The target is a DUF1018 domain-containing protein from Campylobacterales, or possibly one domain of it.

Target sequence: MTTKQKNAHAALIKQVHTSIRYQQYYRNEREQYVEMLMGAFGKDSSVALSVSELIILVNYLNMKCESLPTFTPKQSTPAQVWKIMQIWEAKARDKSDTALLSFCKRIIKKEYESPNKLEFNEAQKVILSLEKMK

Starting minibinder sequence: SSAERRRRLQEAFYSAKERYDEEFNEFARDDDDDDDDEALAAFLARAQENMETFQQLLEALRR

The two are predicted to dock like this:
């Protein structure tokens, strides 16, 4: 981490702790603060956040926004979908979408119309399983 | 549908967030002099405004 990165991070952490919503709601509500960070960023401490995550958090904590976007996208990312399709193309005998979705169903115990409907964590689980295929 | 529009905006937001981390890392990678403290502050202020706009758009689409 460069000096610029450290300085930006420290400045944003100071903004978190002096923010309106932190002072009024989260300072004395540790469990709610951690739950908010886990829901939005998947992390249990603000010091673990990236600069972009801290910027998003500061906007929320200073009442510029009424809510936080979720950290884990509800759905799979384009990068995850691309990786699923590449591994499937390379390894699957039946390259159809139907066969891929059946494979996904076996892994995650849910049915979806397409891989871009998978939840983020489900897509990661599918990728790991695909990498183990013979 | 409103659910599909929300999904597309969430993907754009996630992509923008990832892009901001990349742009920040490129900006902060340089071994620049102390004169860049003002540039760093301007970069952060601009990023905060841009992300605020994205966050408010996501809120509007929840309805």
């Amino acid at each position: 981490m460069t000096t610029k990165q450290k300085n930006a991070h420290a400045a944003l952490i100071k903004q978190v702790h002096t923010s309106i919503r932190y002072q009024q709601y989260y300072r004395n509500e540790r469990e709610q603060y951690v739950e908010m960070l886990m829901g939005a960023f998947g992390k249990d401490s603000s010091v673990a956040l990236s600069v972009s995550e801290l910027i998003i958090l500061v906007n929320y904590l200073n009442m510029k926004c009424e809510s936080l976007p979720t950290f884990t996208p509800k759905q799979s990312t384009p990068a995850q979908v691309w990786k699923i399709m590449q591994i499937w193309e390379a390894k699957a005998r039946d390259k159809s979408d139907t066969a891929l979705l059946s494979f996904c169903k076996r892994i995650i115990k849910k049915e979806y119309e397409s891989p871009n409907k998978l939840e983020f964590n489900e897509a990661q689980k599918v990728i790991l399983s695909l990498e183990k295929m013979k | 549908s409103s659910a599909e529009r929300r999904r597309r905006l969430q993907e754009a937001f996630y992509s923008a967030k990832e892009r901001y981390d990349e742009e920040f890392n490129e900006f902060a990678r340089d071994d620049d002099d102390d004169d860049d403290d003002e540039a760093l502050a301007a970069f952060l202020a601009r990023a905060q405004e841009n992300m605020e706009t994205f966050q408010q758009l996501l809120e509007a689409l929840r309805r």

All structures and effects described here come from computational prediction, and no binding was measured.

## Variant 1

Glu52Ala/Glu59Asp shortens two acidic side chains in the binder's second helix. Glu52 packs against target Lys64, while Glu59 packs against target Cys65 and Glu66 and hydrogen-bonds to the backbone of Glu66 and Ser67. Predicted binding is improved, and this variant replaces the starting design as the reference. Asp59 keeps the same contacts, whereas Ala52 only grazes target Asn59. The contacts do not explain the gain.

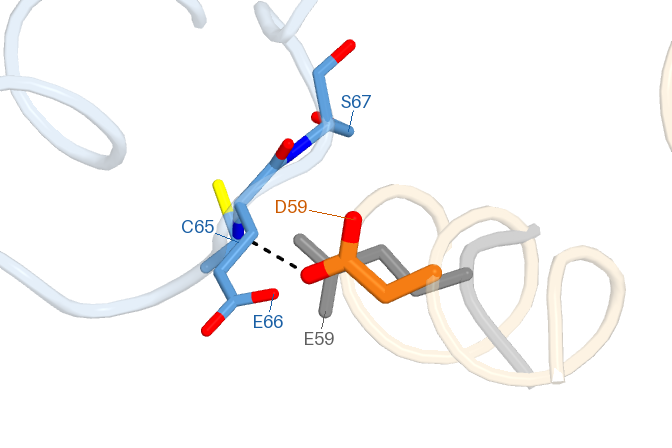
Glu59Asp beside target Cys65, Glu66 and Ser67, with the old binder laid onto the new pose (old side chain gray, new orange, target residues blue). The close-ups each come from a single predicted structure, whose polar contacts are dashed; the description keeps to bonds found in a majority of the models.

## Variant 2

Ala52Asn/Asp59Ser alters the same positions, where Ala52 grazes target Asn59 and Asp59 engages the target's Cys65–Ser67 loop. Predicted binding is greatly reduced, and the binder cannot be placed reliably. Serine may be too short to maintain the hydrogen bonds to the loop, although Asn52 could also contribute.

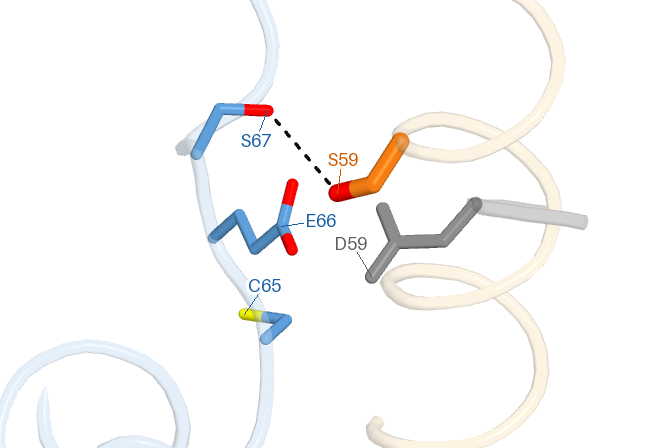
Asp59Ser with target Cys65, Glu66 and Ser67.

## Variant 3

Gln55Asp replaces a second-helix residue that packs against target Ile56 and Cys65 and hydrogen-bonds to target Asn59 and the Ile56 backbone. The mutation reduces predicted binding and leaves the pose uncertain. Aspartate is shorter, charged and unable to donate a hydrogen bond, so it probably cannot stand in for the glutamine amide.

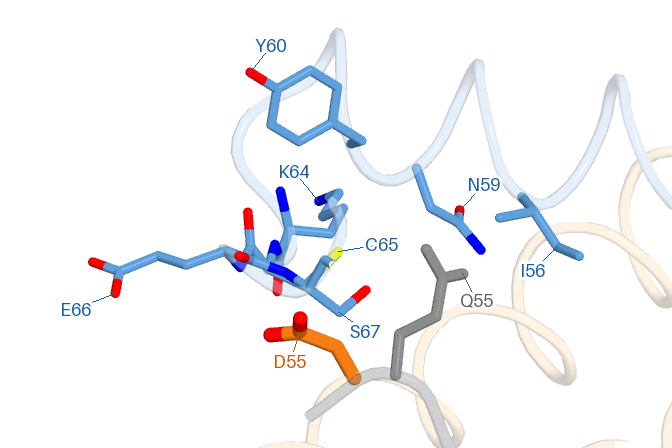
Gln55Asp laid onto the reference pose, near target Ile56, Asn59 and Cys65.

## Variant 4

Asp36Gly removes a side chain at the start of the second helix. Asp36 pairs with target Lys4 in the starting design but has no stable contact in the reference. Predicted binding is improved, and Gly36 is carried forward. Glycine only brushes Lys4, and binder Leu40 and Leu44 stop packing against target Ala8. The benefit may come from removing one charge from a very acidic stretch of the binder.

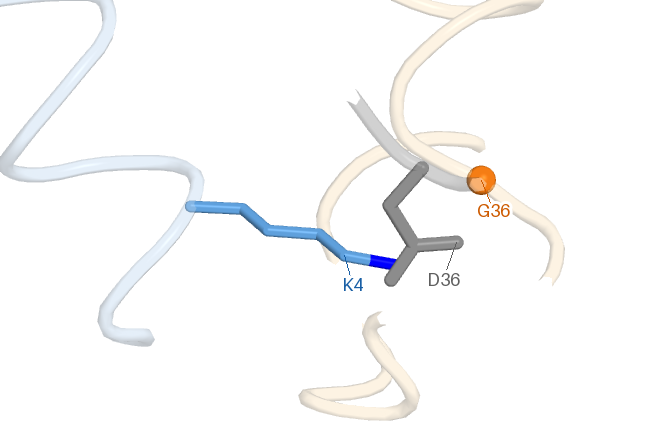
Asp36Gly near target Lys4, with the old binder laid onto the new pose.

## Variant 5

Lys17Leu/Phe24Tyr/Asp33Val spans the first helix and the connecting loop. Lys17 packs against target Glu53 and Ile56, forming a salt bridge with the former. Phe24 rests on target Gln5, Ala8 and Val51, and Asp33 grazes target Lys4. The combination shows reduced predicted binding. Leu17 packs against target Ser52 and Ile56 but leaves Glu53, Tyr24 adds a hydrogen bond to the Gln5 backbone, and Val33 makes no lasting contact. Binder Asp21 loses its bond to the Ser52 backbone. These polar losses may outweigh the gains, but no mutation is isolated.

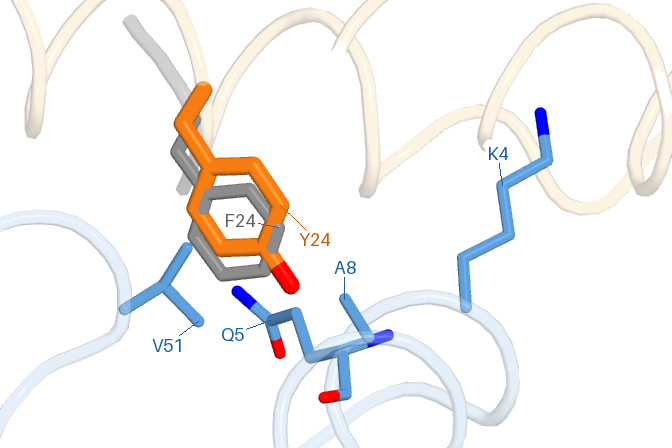
Phe24Tyr among target Lys4, Gln5, Ala8 and Val51.

## Variant 6

In Glu11Ala/Ala28Val, first-helix Glu11 has no stable target contact, while loop residue Ala28 touches target Gln5 and hydrogen-bonds through its backbone to target Thr2. Predicted binding is reduced. Ala11 stays off the interface, and Val28 packs against target Lys4 and Gln5 without the Thr2 bond. Binder Lys17 loses its salt bridge, and Asp21 its bonds to target Ser50 and the Ser52 backbone, suggesting that the first helix shifts.

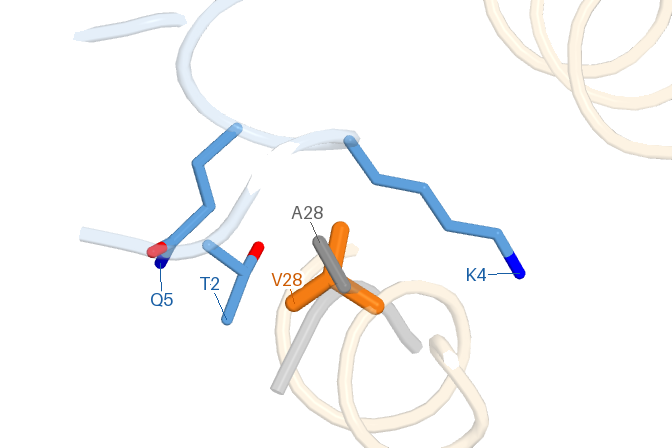
Ala28Val with target Thr2, Lys4 and Gln5.

## Variant 7

Asn25Glu/Ala47Ser/Gln56Asn affects both helices. Asn25 hydrogen-bonds to target Gln5, Ala47 lightly touches target Ile55, and Gln56 hydrogen-bonds to the backbone of target Lys64. Together the mutations reduce predicted binding. Ser47 and Asn56 preserve their predecessors' contacts, but Glu25 only skims Gln5. That lost bond is a possible cause, though the effects cannot be separated.

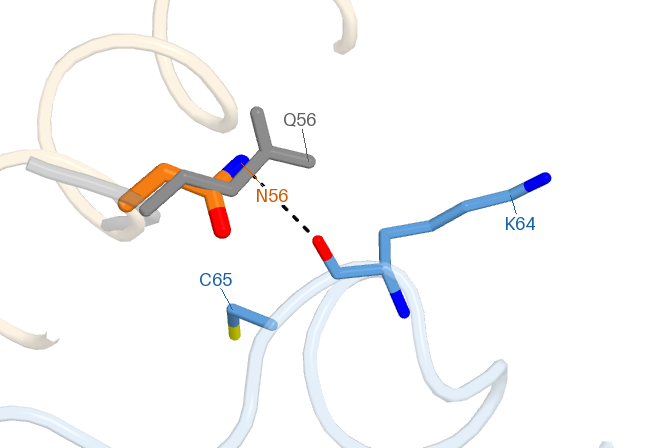
Gln56Asn beside target Lys64 and Cys65.

## Variant 8

Lys17Tyr/Asp59Tyr places an aromatic ring on each helix. Lys17 contacts target Glu53 and Ile56. Asp59 hydrogen-bonds to target Ser67 and the neighboring backbone, despite lying near the like charge of target Glu66. Predicted binding is sharply reduced, with no dependable pose. Either ring could crowd its site, and both replace charged groups that make polar contacts.

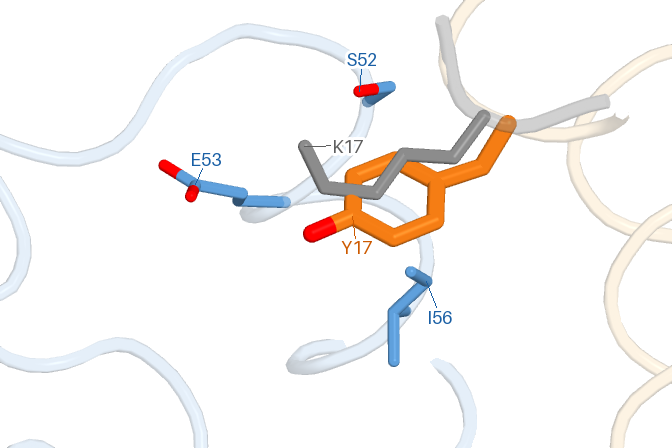
Lys17Tyr with target Ser52, Glu53 and Ile56.

## Variant 9

Asp59Leu exchanges the carboxylate facing the target's Cys65–Ser67 loop for a nonpolar group of similar size. A large reduction in predicted binding follows, and the binder's placement becomes uncertain. Leucine removes any repulsion from target Glu66 but cannot accept hydrogen bonds from the loop. Those bonds appear to matter more, consistent with the tolerance of glutamate and aspartate here.

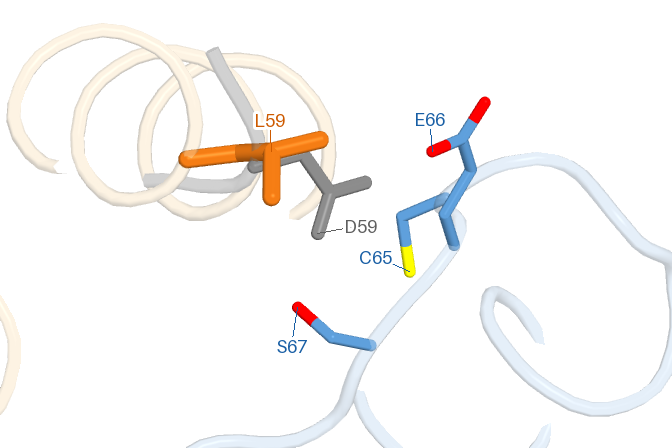
Asp59Leu facing target Cys65, Glu66 and Ser67.

## Variant 10

Phe24Tyr/Gln48Ser changes the ring lying on target Gln5, Ala8 and Val51, along with a second-helix glutamine that packs against target Ile55 and bonds through its backbone to target Asn59. Predicted binding is reduced. Tyr24 retains its packing and bonds to the Gln5 backbone, while Ser48 adds a bond to Asn59 but leaves Ile55. The lost packing may be responsible, although Tyr24 also occurs in variant 5 and could carry its own cost.

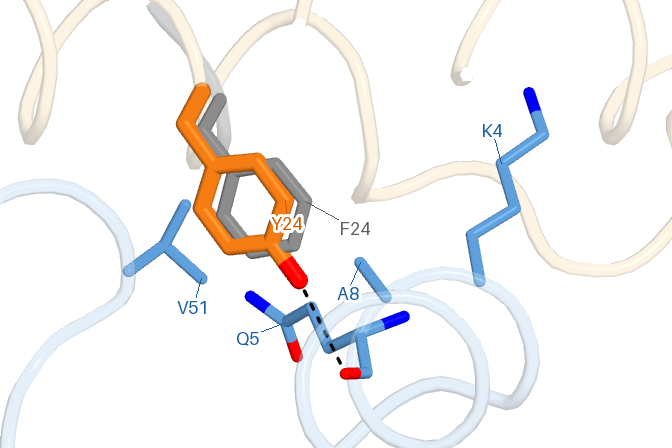
Phe24Tyr next to target Lys4, Gln5, Ala8 and Val51.

## Variant 11

Gly36Tyr adds a large side chain where the binder only brushes target Lys4. Predicted binding is greatly improved, making this the new reference. Tyr36 packs against Lys4, whose long aliphatic chain and terminal charge both plausibly suit an aromatic ring. Other contacts rearrange: the backbones of binder Lys17 and Phe24 bond to target Ser52 and Gln5, respectively, while binder Asn25 and Ala28 lose their bonds to Gln5 and target Thr2.

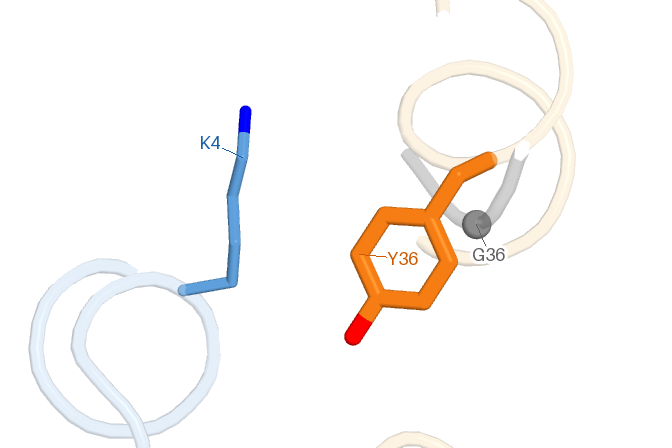
Gly36Tyr beside target Lys4.

## Variant 12

Gln55Leu removes the amide that bonds to target Asn59 and the backbone of target Ile56. The result is strongly reduced predicted binding. Leu55 packs against target Ile56, Asn59, Cys65 and Pro69 but forms no hydrogen bonds, and binder Lys17 and Asp21 lose packing against target Ser52. Together with variant 3, this suggests that the site needs a neutral polar group with sufficient reach.

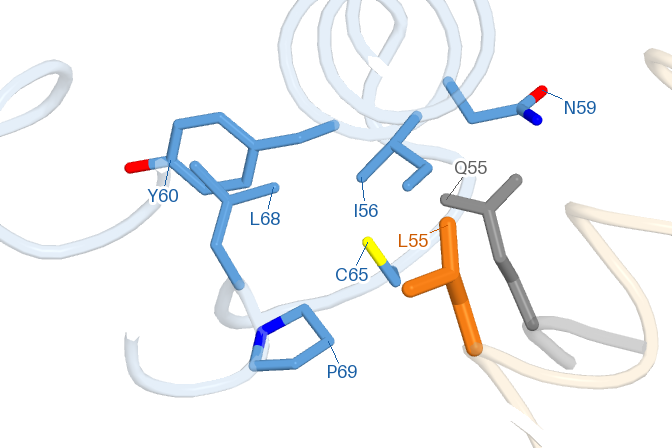
Gln55Leu among target Ile56, Asn59, Cys65 and Pro69.

## Variant 13

Gln56Glu puts a charge on the side chain that hydrogen-bonds to the backbone of target Lys64. Predicted binding is greatly reduced, and no reliable pose emerges. Although a nearby lysine might seem to invite an acid, the partner here is its backbone. Glutamine probably donates to the carbonyl, as asparagine can in variant 7 and glutamate cannot.

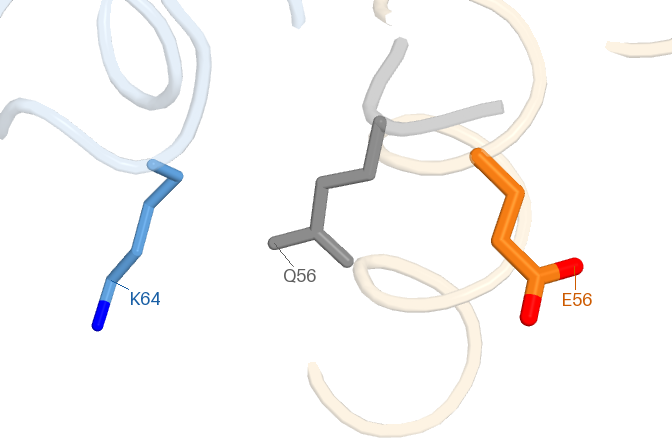
Gln56Glu laid onto the reference pose, beside target Lys64.

## Variant 14

Ala28Val, now alone, enlarges a loop residue that lightly touches target Thr2 and Gln5 in the current reference. It markedly reduces predicted binding. Val28 packs against both residues, and binder Leu40 regains target Ala8, but distant Asp59 loses its packing against target Cys65. As in variant 6, the branched side chain may disturb how the rest of the binder sits.

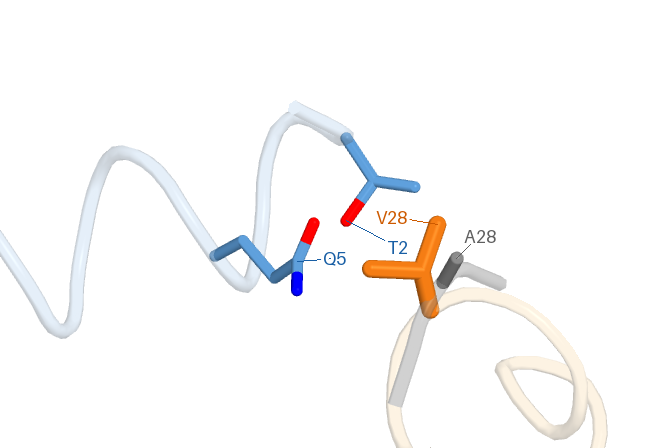
Ala28Val with target Thr2 and Gln5.

## Variant 15

Arg6Tyr/Gln10Lys/Lys17Met lies within the first helix. Arg6 and Gln10 lack stable target contacts. Lys17 packs against target Ser52, Glu53 and Ile56, with a backbone bond to Ser52 and a salt bridge to Glu53. Predicted binding is improved, and all three mutations enter the reference. Tyr6 remains off the interface, Lys10 reaches the backbone of target Thr70, and the flexible, unbranched Met17 keeps everything except the salt bridge. That bridge thus seems dispensable, though the gain cannot be assigned to one mutation.

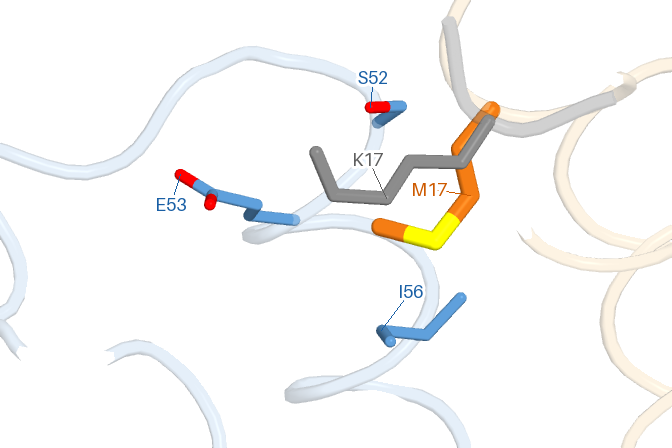
Lys17Met against target Ser52, Glu53 and Ile56.

## Variant 16

Phe27Ile alters a loop residue whose backbone hydrogen-bonds to target Gln5. Predicted binding is reduced. Ile27 has no persistent target contact, binder Phe24 and Asn25 lose their backbone bonds to Gln5, and binder Asp30 leaves target Thr2. New Gln5 contacts from the Asn25 side chain and Ala28 apparently do not compensate. Phenylalanine may help by shaping the loop.

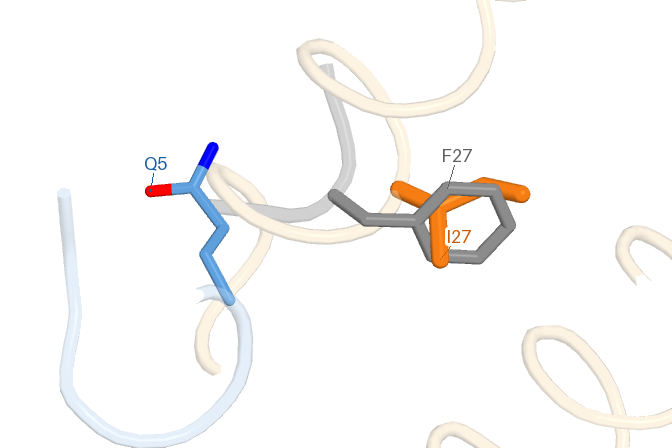
Phe27Ile near target Gln5.

## Variant 17

Tyr14Arg/Glu18Lys/Gln48Glu changes the charge at two first-helix positions and one in the second. Tyr14 hydrogen-bonds to the backbone of target Thr70, Glu18 has no stable contact, and Gln48 packs against target Ile55 with a backbone bond to target Asn59. Predicted binding is severely reduced, and the pose is unresolved. Losing the tyrosine or placing a carboxylate beside nonpolar Ile55 could each be costly.

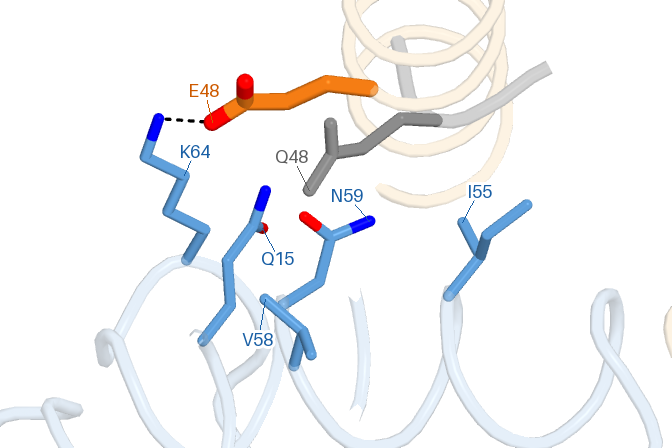
Gln48Glu near target Gln15, Ile55 and Asn59.

## Variant 18

Tyr36Thr/Ala47Trp/Leu58Trp redistributes bulk along the second helix. Tyr36 packs against target Lys4, whereas Ala47 and Leu58 only graze target Ile55 and Pro69, respectively. This greatly reduces predicted binding. Trp47 packs against target Val51, Ser52 and Ile55, and Trp58 against Pro69, but Thr36 loses Lys4. Binder Lys10 and Met17 also lose their bonds to target Thr70 and Ser52. Removing Tyr36 probably contributes, given variant 11, and the tryptophans may displace the first helix.

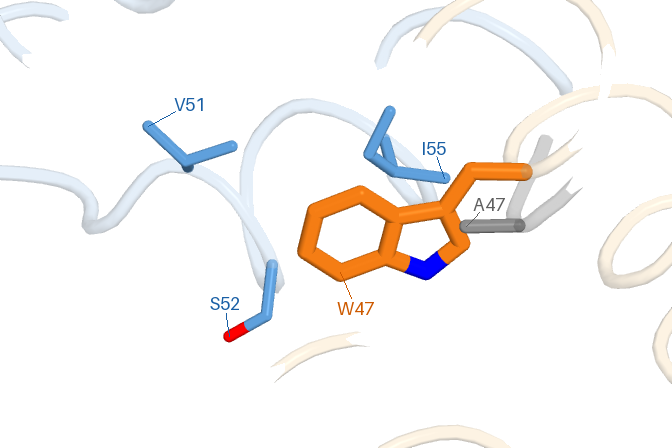
Ala47Trp against target Val51, Ser52 and Ile55.

## Final design and target preferences

The best design is variant 15, which carries Arg6Tyr/Gln10Lys/Lys17Met/Asp36Tyr/Glu52Ala/Glu59Asp. Its interface is modelled with confidence, and its predicted binding is greatly improved over the starting design.

Final sequence: SSAERYRRLKEAFYSAMERYDEEFNEFARDDDDDDYDEALAAFLARAQENMATFQQLLDALRR

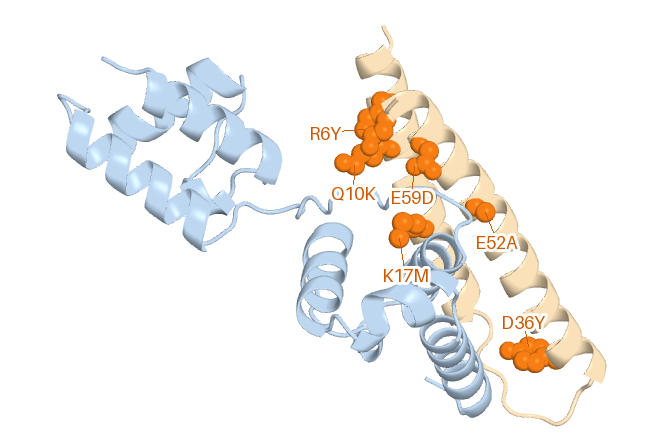
The final complex, with the target pale blue, the binder pale orange and side chains that differ from the start as orange spheres.

The predictions favor precise polar contacts along the binder's second helix: glutamine at 55 for target Asn59 and the Ile56 backbone, a neutral amide at 56 for the target Lys64 backbone, and a carboxylate at 59 for the target's Cys65–Ser67 loop. At the other end, they favor tyrosine at 36 against target Lys4, with Phe27 and a small residue at 28 in the binder's loop.

Between these sites, binder Phe13, Met17, Gln48 and Met51 cover the nonpolar patch of target Ile55 and Ile56, and Phe24 rests on target Gln5, Ala8 and Val51. Binder Asp21 bonds to target Ser50 and Ser52, while Lys10 and Tyr14 reach the target Thr70 backbone. None of these positions is tested alone, so their preferences are less certain.

The predictions disfavor leucine at binder positions 55 and 59, acids at 55 and 56, and β-branched residues at 27 and 28. Added packing is not enough when it displaces the hydrogen bonds that appear to position the binder.